User: How can a binder cover the exposed hydrophobic side chains on ClpS, the ATP-dependent Clp protease adaptor from Sciscionella, while accommodating the charges and backbone polar groups among them?

Target: MVRLSLISDDVNASEAVAYALHRVFGWSEGIAASYARRAHADGSVELGSYPERGEAEELAARLLAFGMLARITPEEATDA

Starting minibinder: SEDVDSLFRALETGDIDEALEIAKKLFKKAEKEAKENPSDDNEELYFLAQSLYNRVKHLKKNGPDPEDVEAIKAMLEEFAKALA

Computed backbone of the complex, before any changes:
Amino acid sequence: MVRLSLISDDVNASEAVAYALHRVFGWSEGIAASYARRAHADGSVELGSYPERGEAEELAARLLAFGMLARITPEEATDA
Amino acid sequence: SEDVDSLFRALETGDIDEALEIAKKLFKKAEKEAKENPSDDNEELYFLAQSLYNRVKHLKKNGPDPEDVEAIKAMLEEFAKALA
Repeated sequence: MVRLSLISDDVNASEAVAYALHRVFGWSEGIAASYARRAHADGSVELGSYPERGEAEELAARLLAFGMLARITPEEATDA
Repeated sequence: SEDVDSLFRALETGDIDEALEIAKKLFKKAEKEAKENPSDDNEELYFLAQSLYNRVKHLKKNGPDPEDVEAIKAMLEEFAKALA
């Protein structure tokens, strides 16, 4: 399992972030806007969890084409 | 397009001022077209051009950053594809 997160920076306007999420994930404009607001407020927002890293990498590449930075991190229940 | 190719070349040569000027030109054209002729295609070009322009501005402000360059190249490729 890997976690895909959108990284908020001061480059993209909230509406551009929401547009990218709408296009990449097919989310409604309202849901995409909610995620964009969370990313701005928290510096990042979790977009989803995926069984294969390649799946998350493909989504990250699609986000990058819209100018959005994403991070892929291991997702496991560990002591560390 | 000629502007997309010129922007790629400006990035390759490190001429960030030229890259910024071209990115601004692309954004202003896309903004005008989306306003005058609303469509899904023109909306996509508008947001791609906006994000491209903003990322090039960030690159100029903060200096060379591999993430900025990678994002700009990906957006340029997508923009070129959307123009086709």

Expert: The starting design uses two helices. Helix 3 reaches from target Tyr19 and Arg23 to the loop carrying Asp9 and Val11, while helix 4 covers target Leu64 through Gly67. All structures and binding changes here are computed predictions, not observations.

User: Taking the best design so far as the incumbent, what do the binder edits Glu43Tyr, Glu44Leu and Arg55Phe do to it?

Expert: This variant ranks far worse, with no reliable placement on the target. It gives up salt bridges from binder Glu44 to target Arg23 and from binder Arg55 to target Asp9, and replaces a neighbor of target Tyr19. Any of these could contribute.

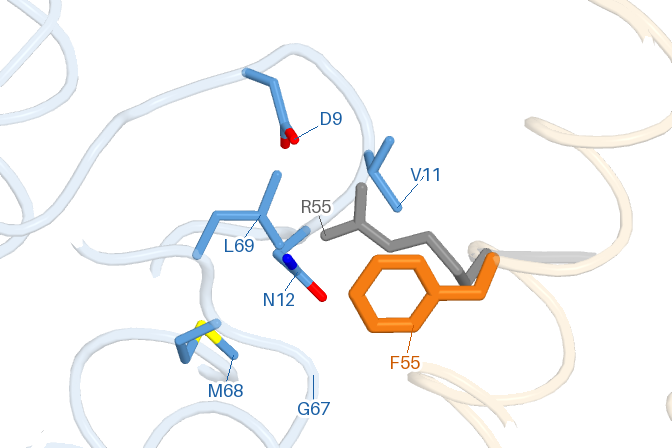
Arg55Phe, overlaid on the earlier pose near target Asp9 and Val11, with the old side chain gray, the new orange and target residues blue. The close-ups each come from a single predicted structure, whose polar contacts are dashed; some don't hold up in repeat predictions, and the text doesn't count them.

User: What about Glu43Ala with Arg55Gly?

Expert: Predicted binding is far weaker, and the complex is uncertain. Besides its salt bridge, binder Arg55 lies against target Val11 and Leu69 and hydrogen-bonds to the Gly67 backbone. Glycine cannot replace that side chain and may also loosen the helix.

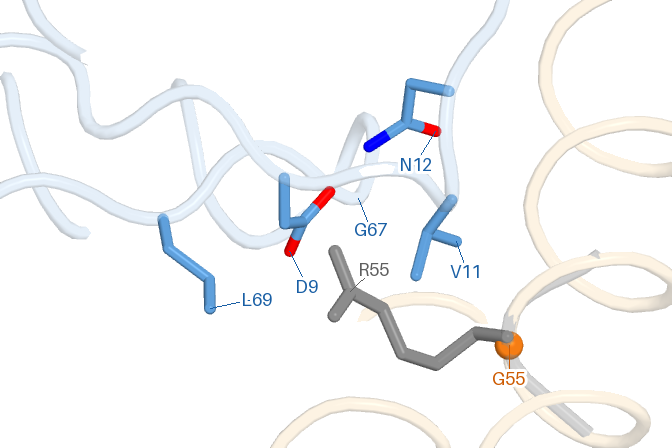
Arg55Gly, overlaid on the earlier pose near target Asp9 and Gly67.

User: And Glu44Asp with Ser51Ala, both on helix 3?

Expert: Computed binding goes down. Binder Asp44 still pairs with target Arg23 and adds a hydrogen bond to Tyr19. However, alanine loses serine's hydrogen bonds to target Asn12 and the Phe66 backbone, and binder Leu48 leaves that phenylalanine. The losses may outweigh the gain.

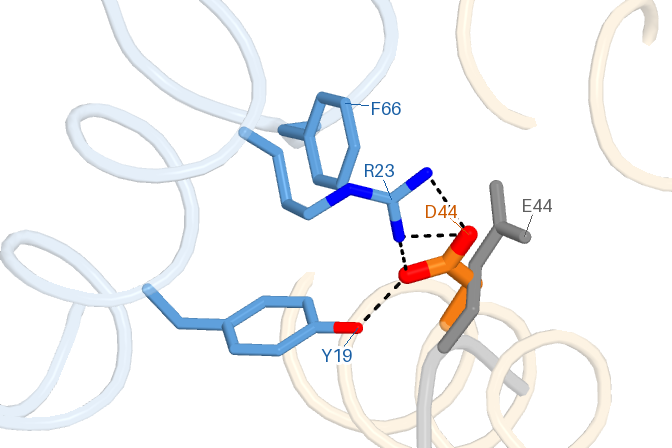
Glu44Asp beside target Tyr19, Arg23 and Phe66.

User: What happens with Arg55Leu and Glu70Tyr?

Expert: The variant ranks far worse and has no dependable pose. Binder Glu70, on helix 4, touches target Leu64 in the incumbent, but tyrosine's effect is unknown. Leucine at 55 offers target Asp9 no opposite charge, which may be the problem.

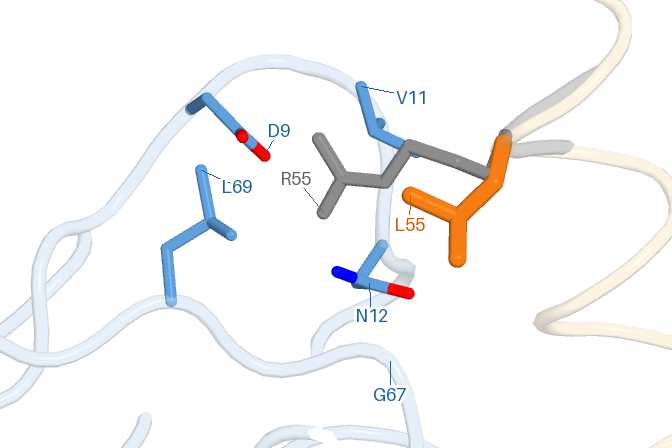
Arg55Leu, overlaid on the earlier pose near target Asp9, Val11 and Leu69.

User: How do Lys28Asp and Met75Val fare?

Expert: The variant ranks better and becomes the incumbent. Binder position 28, on helix 2, has no stable target contact before or after, while Val75, on helix 4, keeps methionine's contact with target Phe66 but drops Gly67. These contacts do not explain the improvement.

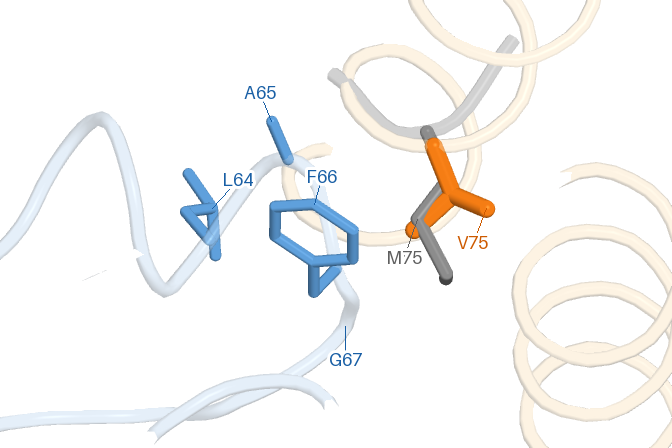
Met75Val beside target Phe66 and Gly67.

User: On that background, what about Glu43Asp, Glu44Ala and Glu67Asp?

Expert: Predicted binding is weaker. The shorter binder Asp43 only grazes target Tyr19, and Ala44 cannot pair with target Arg23. Binder position 67 still touches target Leu69, so the losses on helix 3 are the likelier cause.

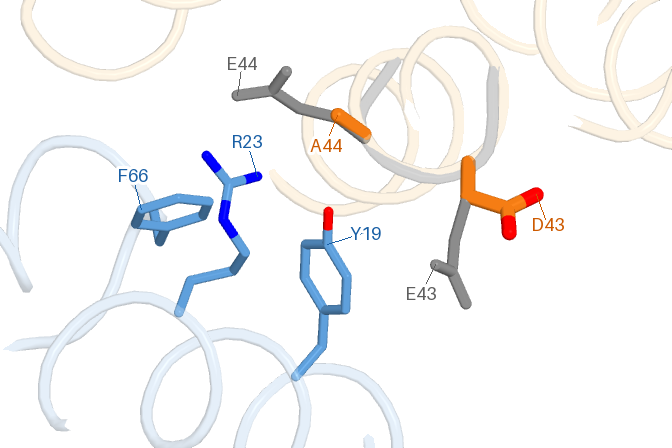
Glu44Ala and Glu43Asp beside target Tyr19 and Arg23.

User: And Asn54Asp with Arg55Asp?

Expert: Computed binding goes down sharply, and the placement is unreliable. Both original binder residues rest against target Val11. Replacing them removes the salt bridge to target Asp9 and would put two negative charges near that acidic loop, probably repelling it.

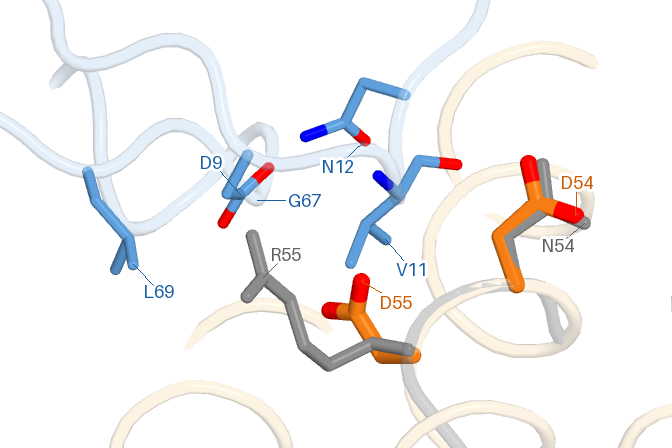
Arg55Asp and Asn54Asp, overlaid on the earlier pose near target Asp9 and Val11.

User: What do Phe47Leu, His58Leu and Glu67Asn do?

Expert: The variant ranks far worse, with an uncertain pose. In the incumbent, binder Phe47 spans target Glu15, Ala16 and Tyr19, while binder His58 and Glu67 touch target Val11 and Leu69, respectively. Leucine may cover less than the broad phenyl ring, but the three edits cannot be separated.

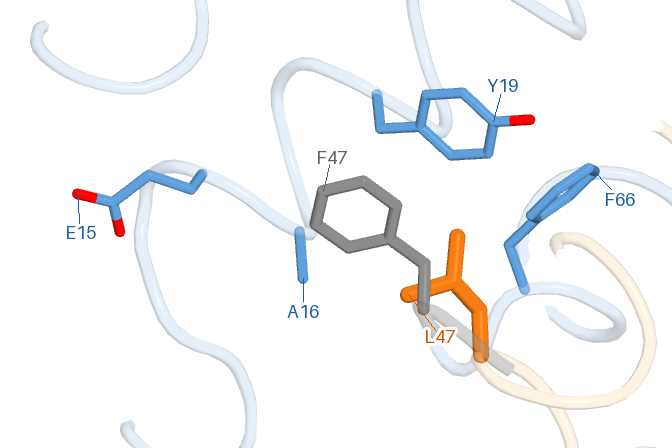
Phe47Leu beside target Glu15, Ala16 and Tyr19.

User: How about Ser51Ile, Glu67Thr and Glu78Asn?

Expert: This variant is predicted to bind more tightly, and all three edits carry forward. Binder Ile51 trades a hydrogen bond to the target Phe66 backbone for nonpolar contact with Ala16, Phe66 and Met68. Binder Asn78 stays against target Ala65 and adds a hydrogen bond to its backbone, while Thr67 keeps target Leu69. Elsewhere, binder Glu44 gains target Tyr19 and Phe66, and binder Asn54 eases off target Val11. Both the hydrophobic burial and the new hydrogen bonding could help.

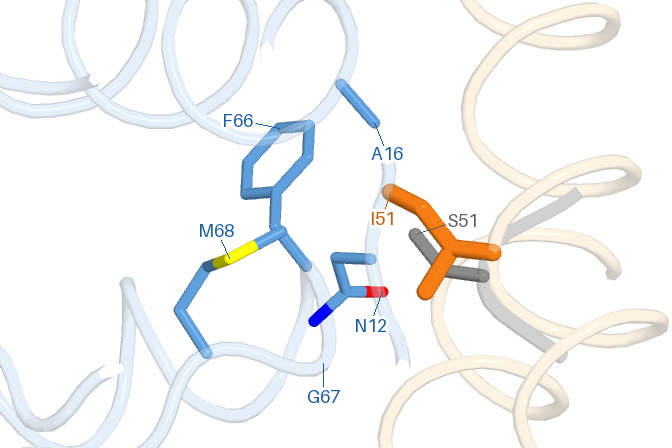
Ser51Ile beside target Ala16, Phe66 and Met68.

User: What follows from Leu48Val, His58Asp and Asn78Asp?

Expert: Predicted binding is far weaker, with no trustworthy complex. Valine may fall short of target Phe66, which binder Leu48 touches, and aspartate is a poor match for histidine's neighbor, target Val11. At binder position 78, a carboxylate cannot donate asparagine's hydrogen bond to target Ala65.

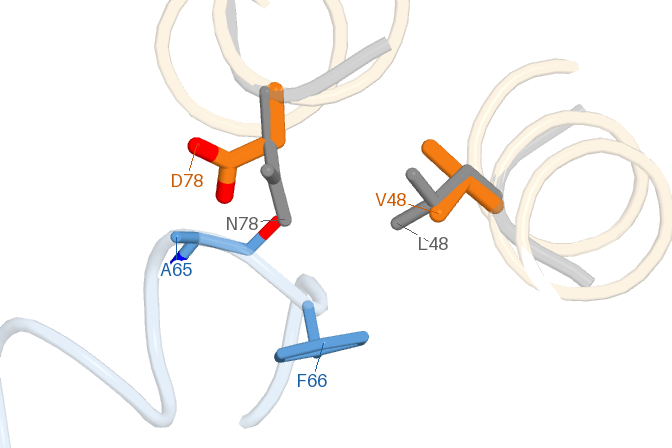
Asn78Asp and Leu48Val, overlaid on the earlier pose near target Ala65 and Phe66.

User: And Ile51Val with Ala74Trp?

Expert: The variant ranks about the same, so the incumbent stays. Binder Val51 touches only target Gly67 in place of isoleucine's hydrophobic partners, whereas Trp74 extends alanine's contact with target Leu64 to Ala61 and Ala65. Gains and losses may cancel.

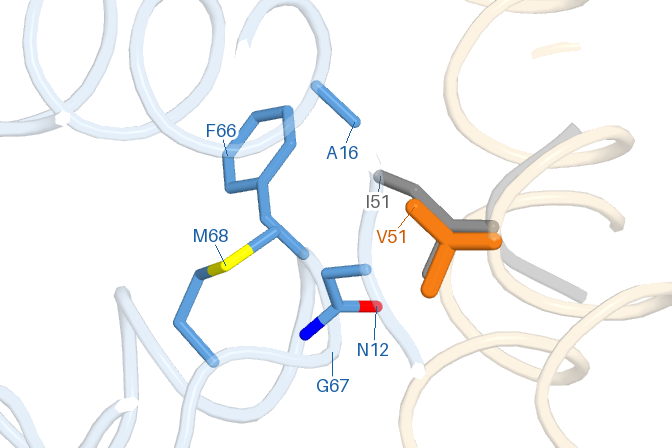
Ile51Val beside target Ala16, Phe66, Gly67 and Met68.

User: What about Glu44Arg and Glu70Arg?

Expert: Computed binding is essentially unchanged, and neither edit is kept. Binder Arg44 loses target Tyr19 and Phe66 and faces Arg23 with a like charge, while position 70 still touches target Leu64. The contacts do not explain this tolerance, which suggests the salt bridge at 44 is dispensable.

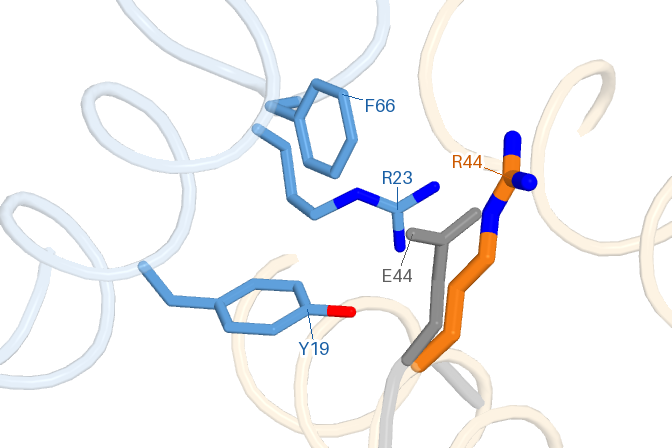
Glu44Arg beside target Tyr19, Arg23 and Phe66.

User: How do Glu43His, Leu48Met and Glu70Leu compare?

Expert: The variant ranks worse. The three positions keep their respective target partners, Tyr19, Phe66 and Leu64. Binder Glu44 loses target Phe66 and binder Asn54 regains target Val11, but these small shifts give no clear cause.

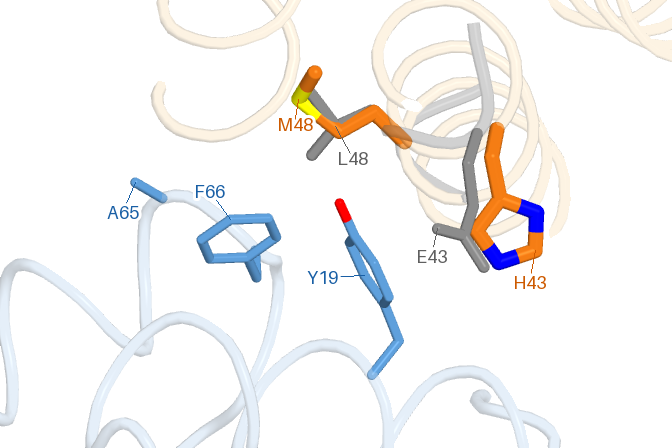
Leu48Met and Glu43His beside target Tyr19 and Phe66.

User: And Gln50Phe, Asn78Leu and Ala80Gly?

Expert: It is predicted to bind far more weakly, even though binder Phe50 settles against target Ala13, Glu15 and Ala16, which glutamine only brushes. Binder Leu78 adds target Phe66 but loses the hydrogen bond to Ala65, and binder Glu44 leaves target Tyr19 and Phe66. Those losses may matter, as may glycine loosening helix 4 outside the interface.

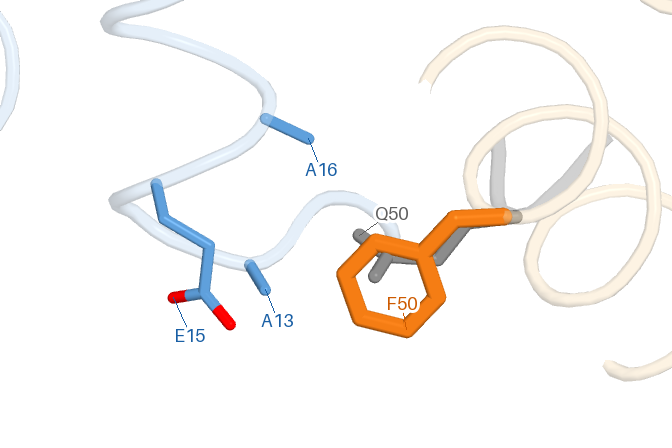
Gln50Phe beside target Ala13, Glu15 and Ala16.

User: What do Asp3Gln and Asn54Ser change?

Expert: Predicted binding holds about level, leaving the incumbent in place. Binder position 3, on helix 1, makes no lasting target contact either way. Ser54 meets target Val11 more fully than asparagine does, apparently to little effect.

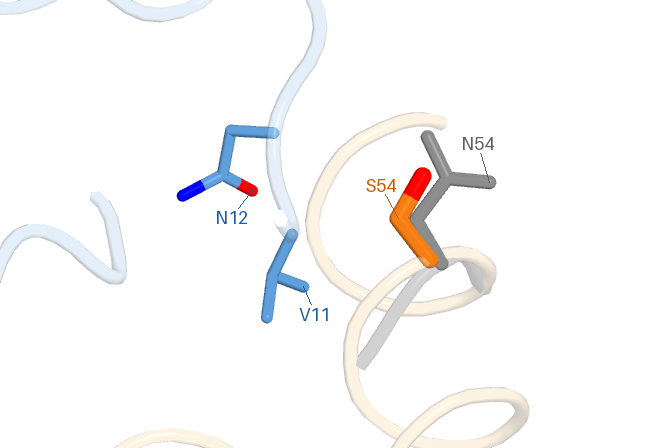
Asn54Ser beside target Val11 and Asn12.

User: What about Glu43Asn, Arg55Glu and Ala71Gly?

Expert: Computed binding goes down steeply, and the pose is doubtful. Binder Glu55 would face target Asp9 with a like charge, a plausible cause. The other edits replace a neighbor of target Tyr19 and remove a methyl group near target Leu64, Gly67 and Leu69.

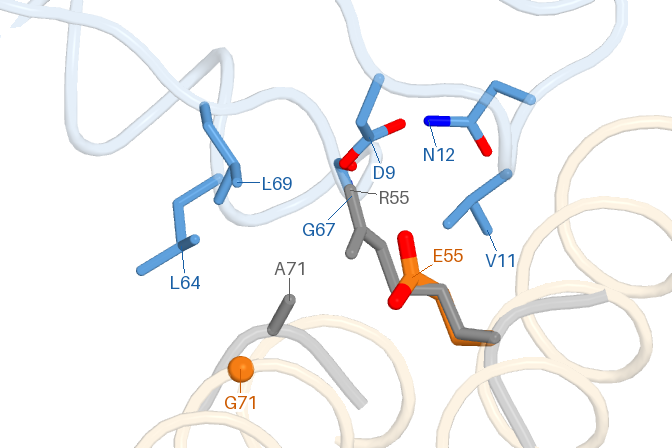
Arg55Glu and Ala71Gly, overlaid on the earlier pose near target Asp9, Leu64 and Gly67.

User: And Glu43Asp with Arg55Phe?

Expert: This ranks far worse. Binder Phe55 touches target Val11 and Gly67 but makes neither arginine's salt bridge nor its hydrogen bond, suggesting that bulk alone is insufficient there. Binder Asp43 and Glu44 also pull away from target Tyr19.

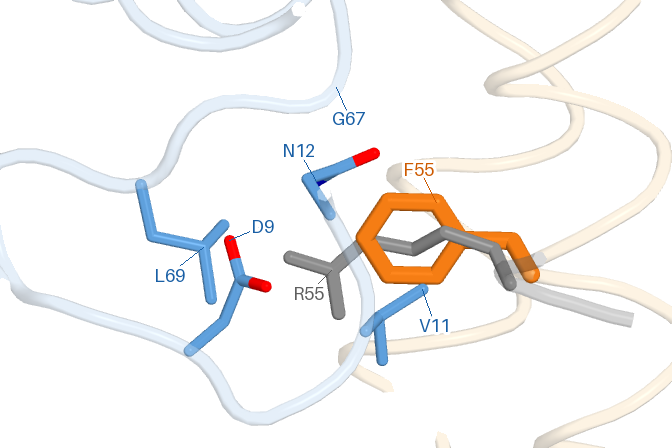
Arg55Phe beside target Asp9, Val11 and Gly67.

User: How do Glu44Lys and Phe47His fare?

Expert: Predicted binding is weaker. Binder Lys44 replaces the salt bridge to target Arg23 with a like charge, and His47 keeps target Tyr19 but loses Glu15 and Ala16. Since the variant with Arg44 holds level, the smaller, more polar ring at 47 is the likelier cause.

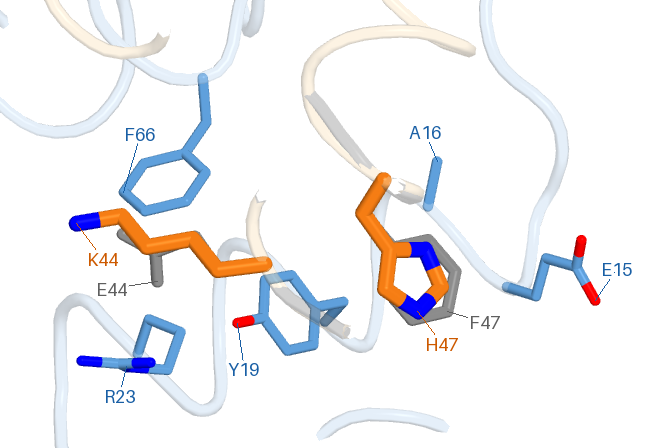
Glu44Lys and Phe47His beside target Glu15, Ala16, Tyr19 and Arg23.

User: What about Glu43Arg and Ala71Val?

Expert: Computed binding goes up, making this the incumbent. Binder Arg43 stays against target Tyr19 and adds a salt bridge to Glu29. Binder Val71 fits against target Leu64, Gly67 and Leu69, which alanine scarcely reaches. Either gain may offset binder Arg55 leaving target Leu69 and binder Val75 leaving target Phe66.

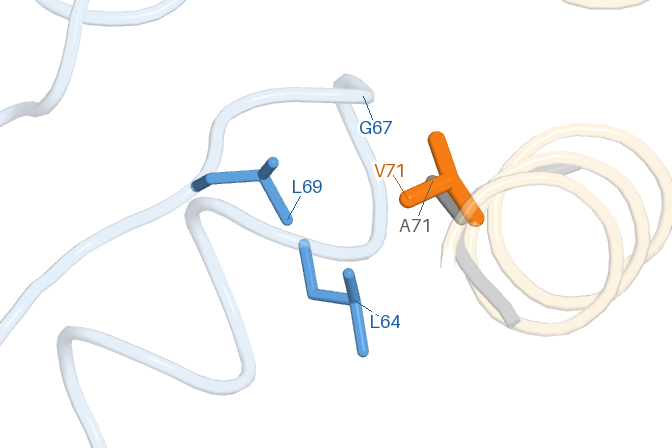
Ala71Val beside target Leu64, Gly67 and Leu69.

User: Which design ranks best overall?

Expert: This last incumbent, which ranks far better than the start and has a confidently predicted interface. It carries Lys28Asp, Glu43Arg, Ser51Ile, Glu67Thr, Ala71Val, Met75Val and Glu78Asn.

Final minibinder: SEDVDSLFRALETGDIDEALEIAKKLFDKAEKEAKENPSDDNRELYFLAQILYNRVKHLKKNGPDPTDVEVIKAVLENFAKALA

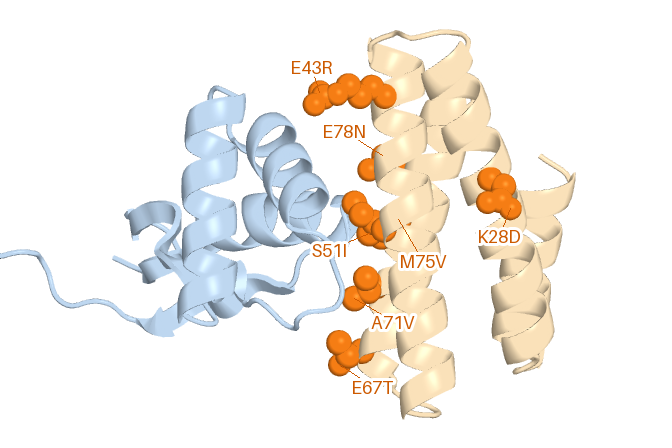
The final complex, with the target pale blue, the binder pale orange and side chains that differ from the start as orange spheres.

User: So what does this target want from a binder?

Expert: On helix 3, the predictions favor arginine at 55 for target Asp9 and the Gly67 backbone, phenylalanine at 47 across target Glu15, Ala16 and Tyr19, and hydrophobic Leu48 and Ile51 around target Phe66. Arginine at 43 can reach target Glu29. On helix 4, they favor valine at 71 between target Leu64 and Leu69, and a hydrogen-bond donor such as asparagine at 78 for the target Ala65 backbone. Charge at binder positions 44 and 70 seems less critical.

The predictions argue most against replacing binder Arg55, since every variant without it ranks far worse, and also against shrinking Phe47 or giving up Asn78. Because every variant combines edits, each of these preferences remains an inference.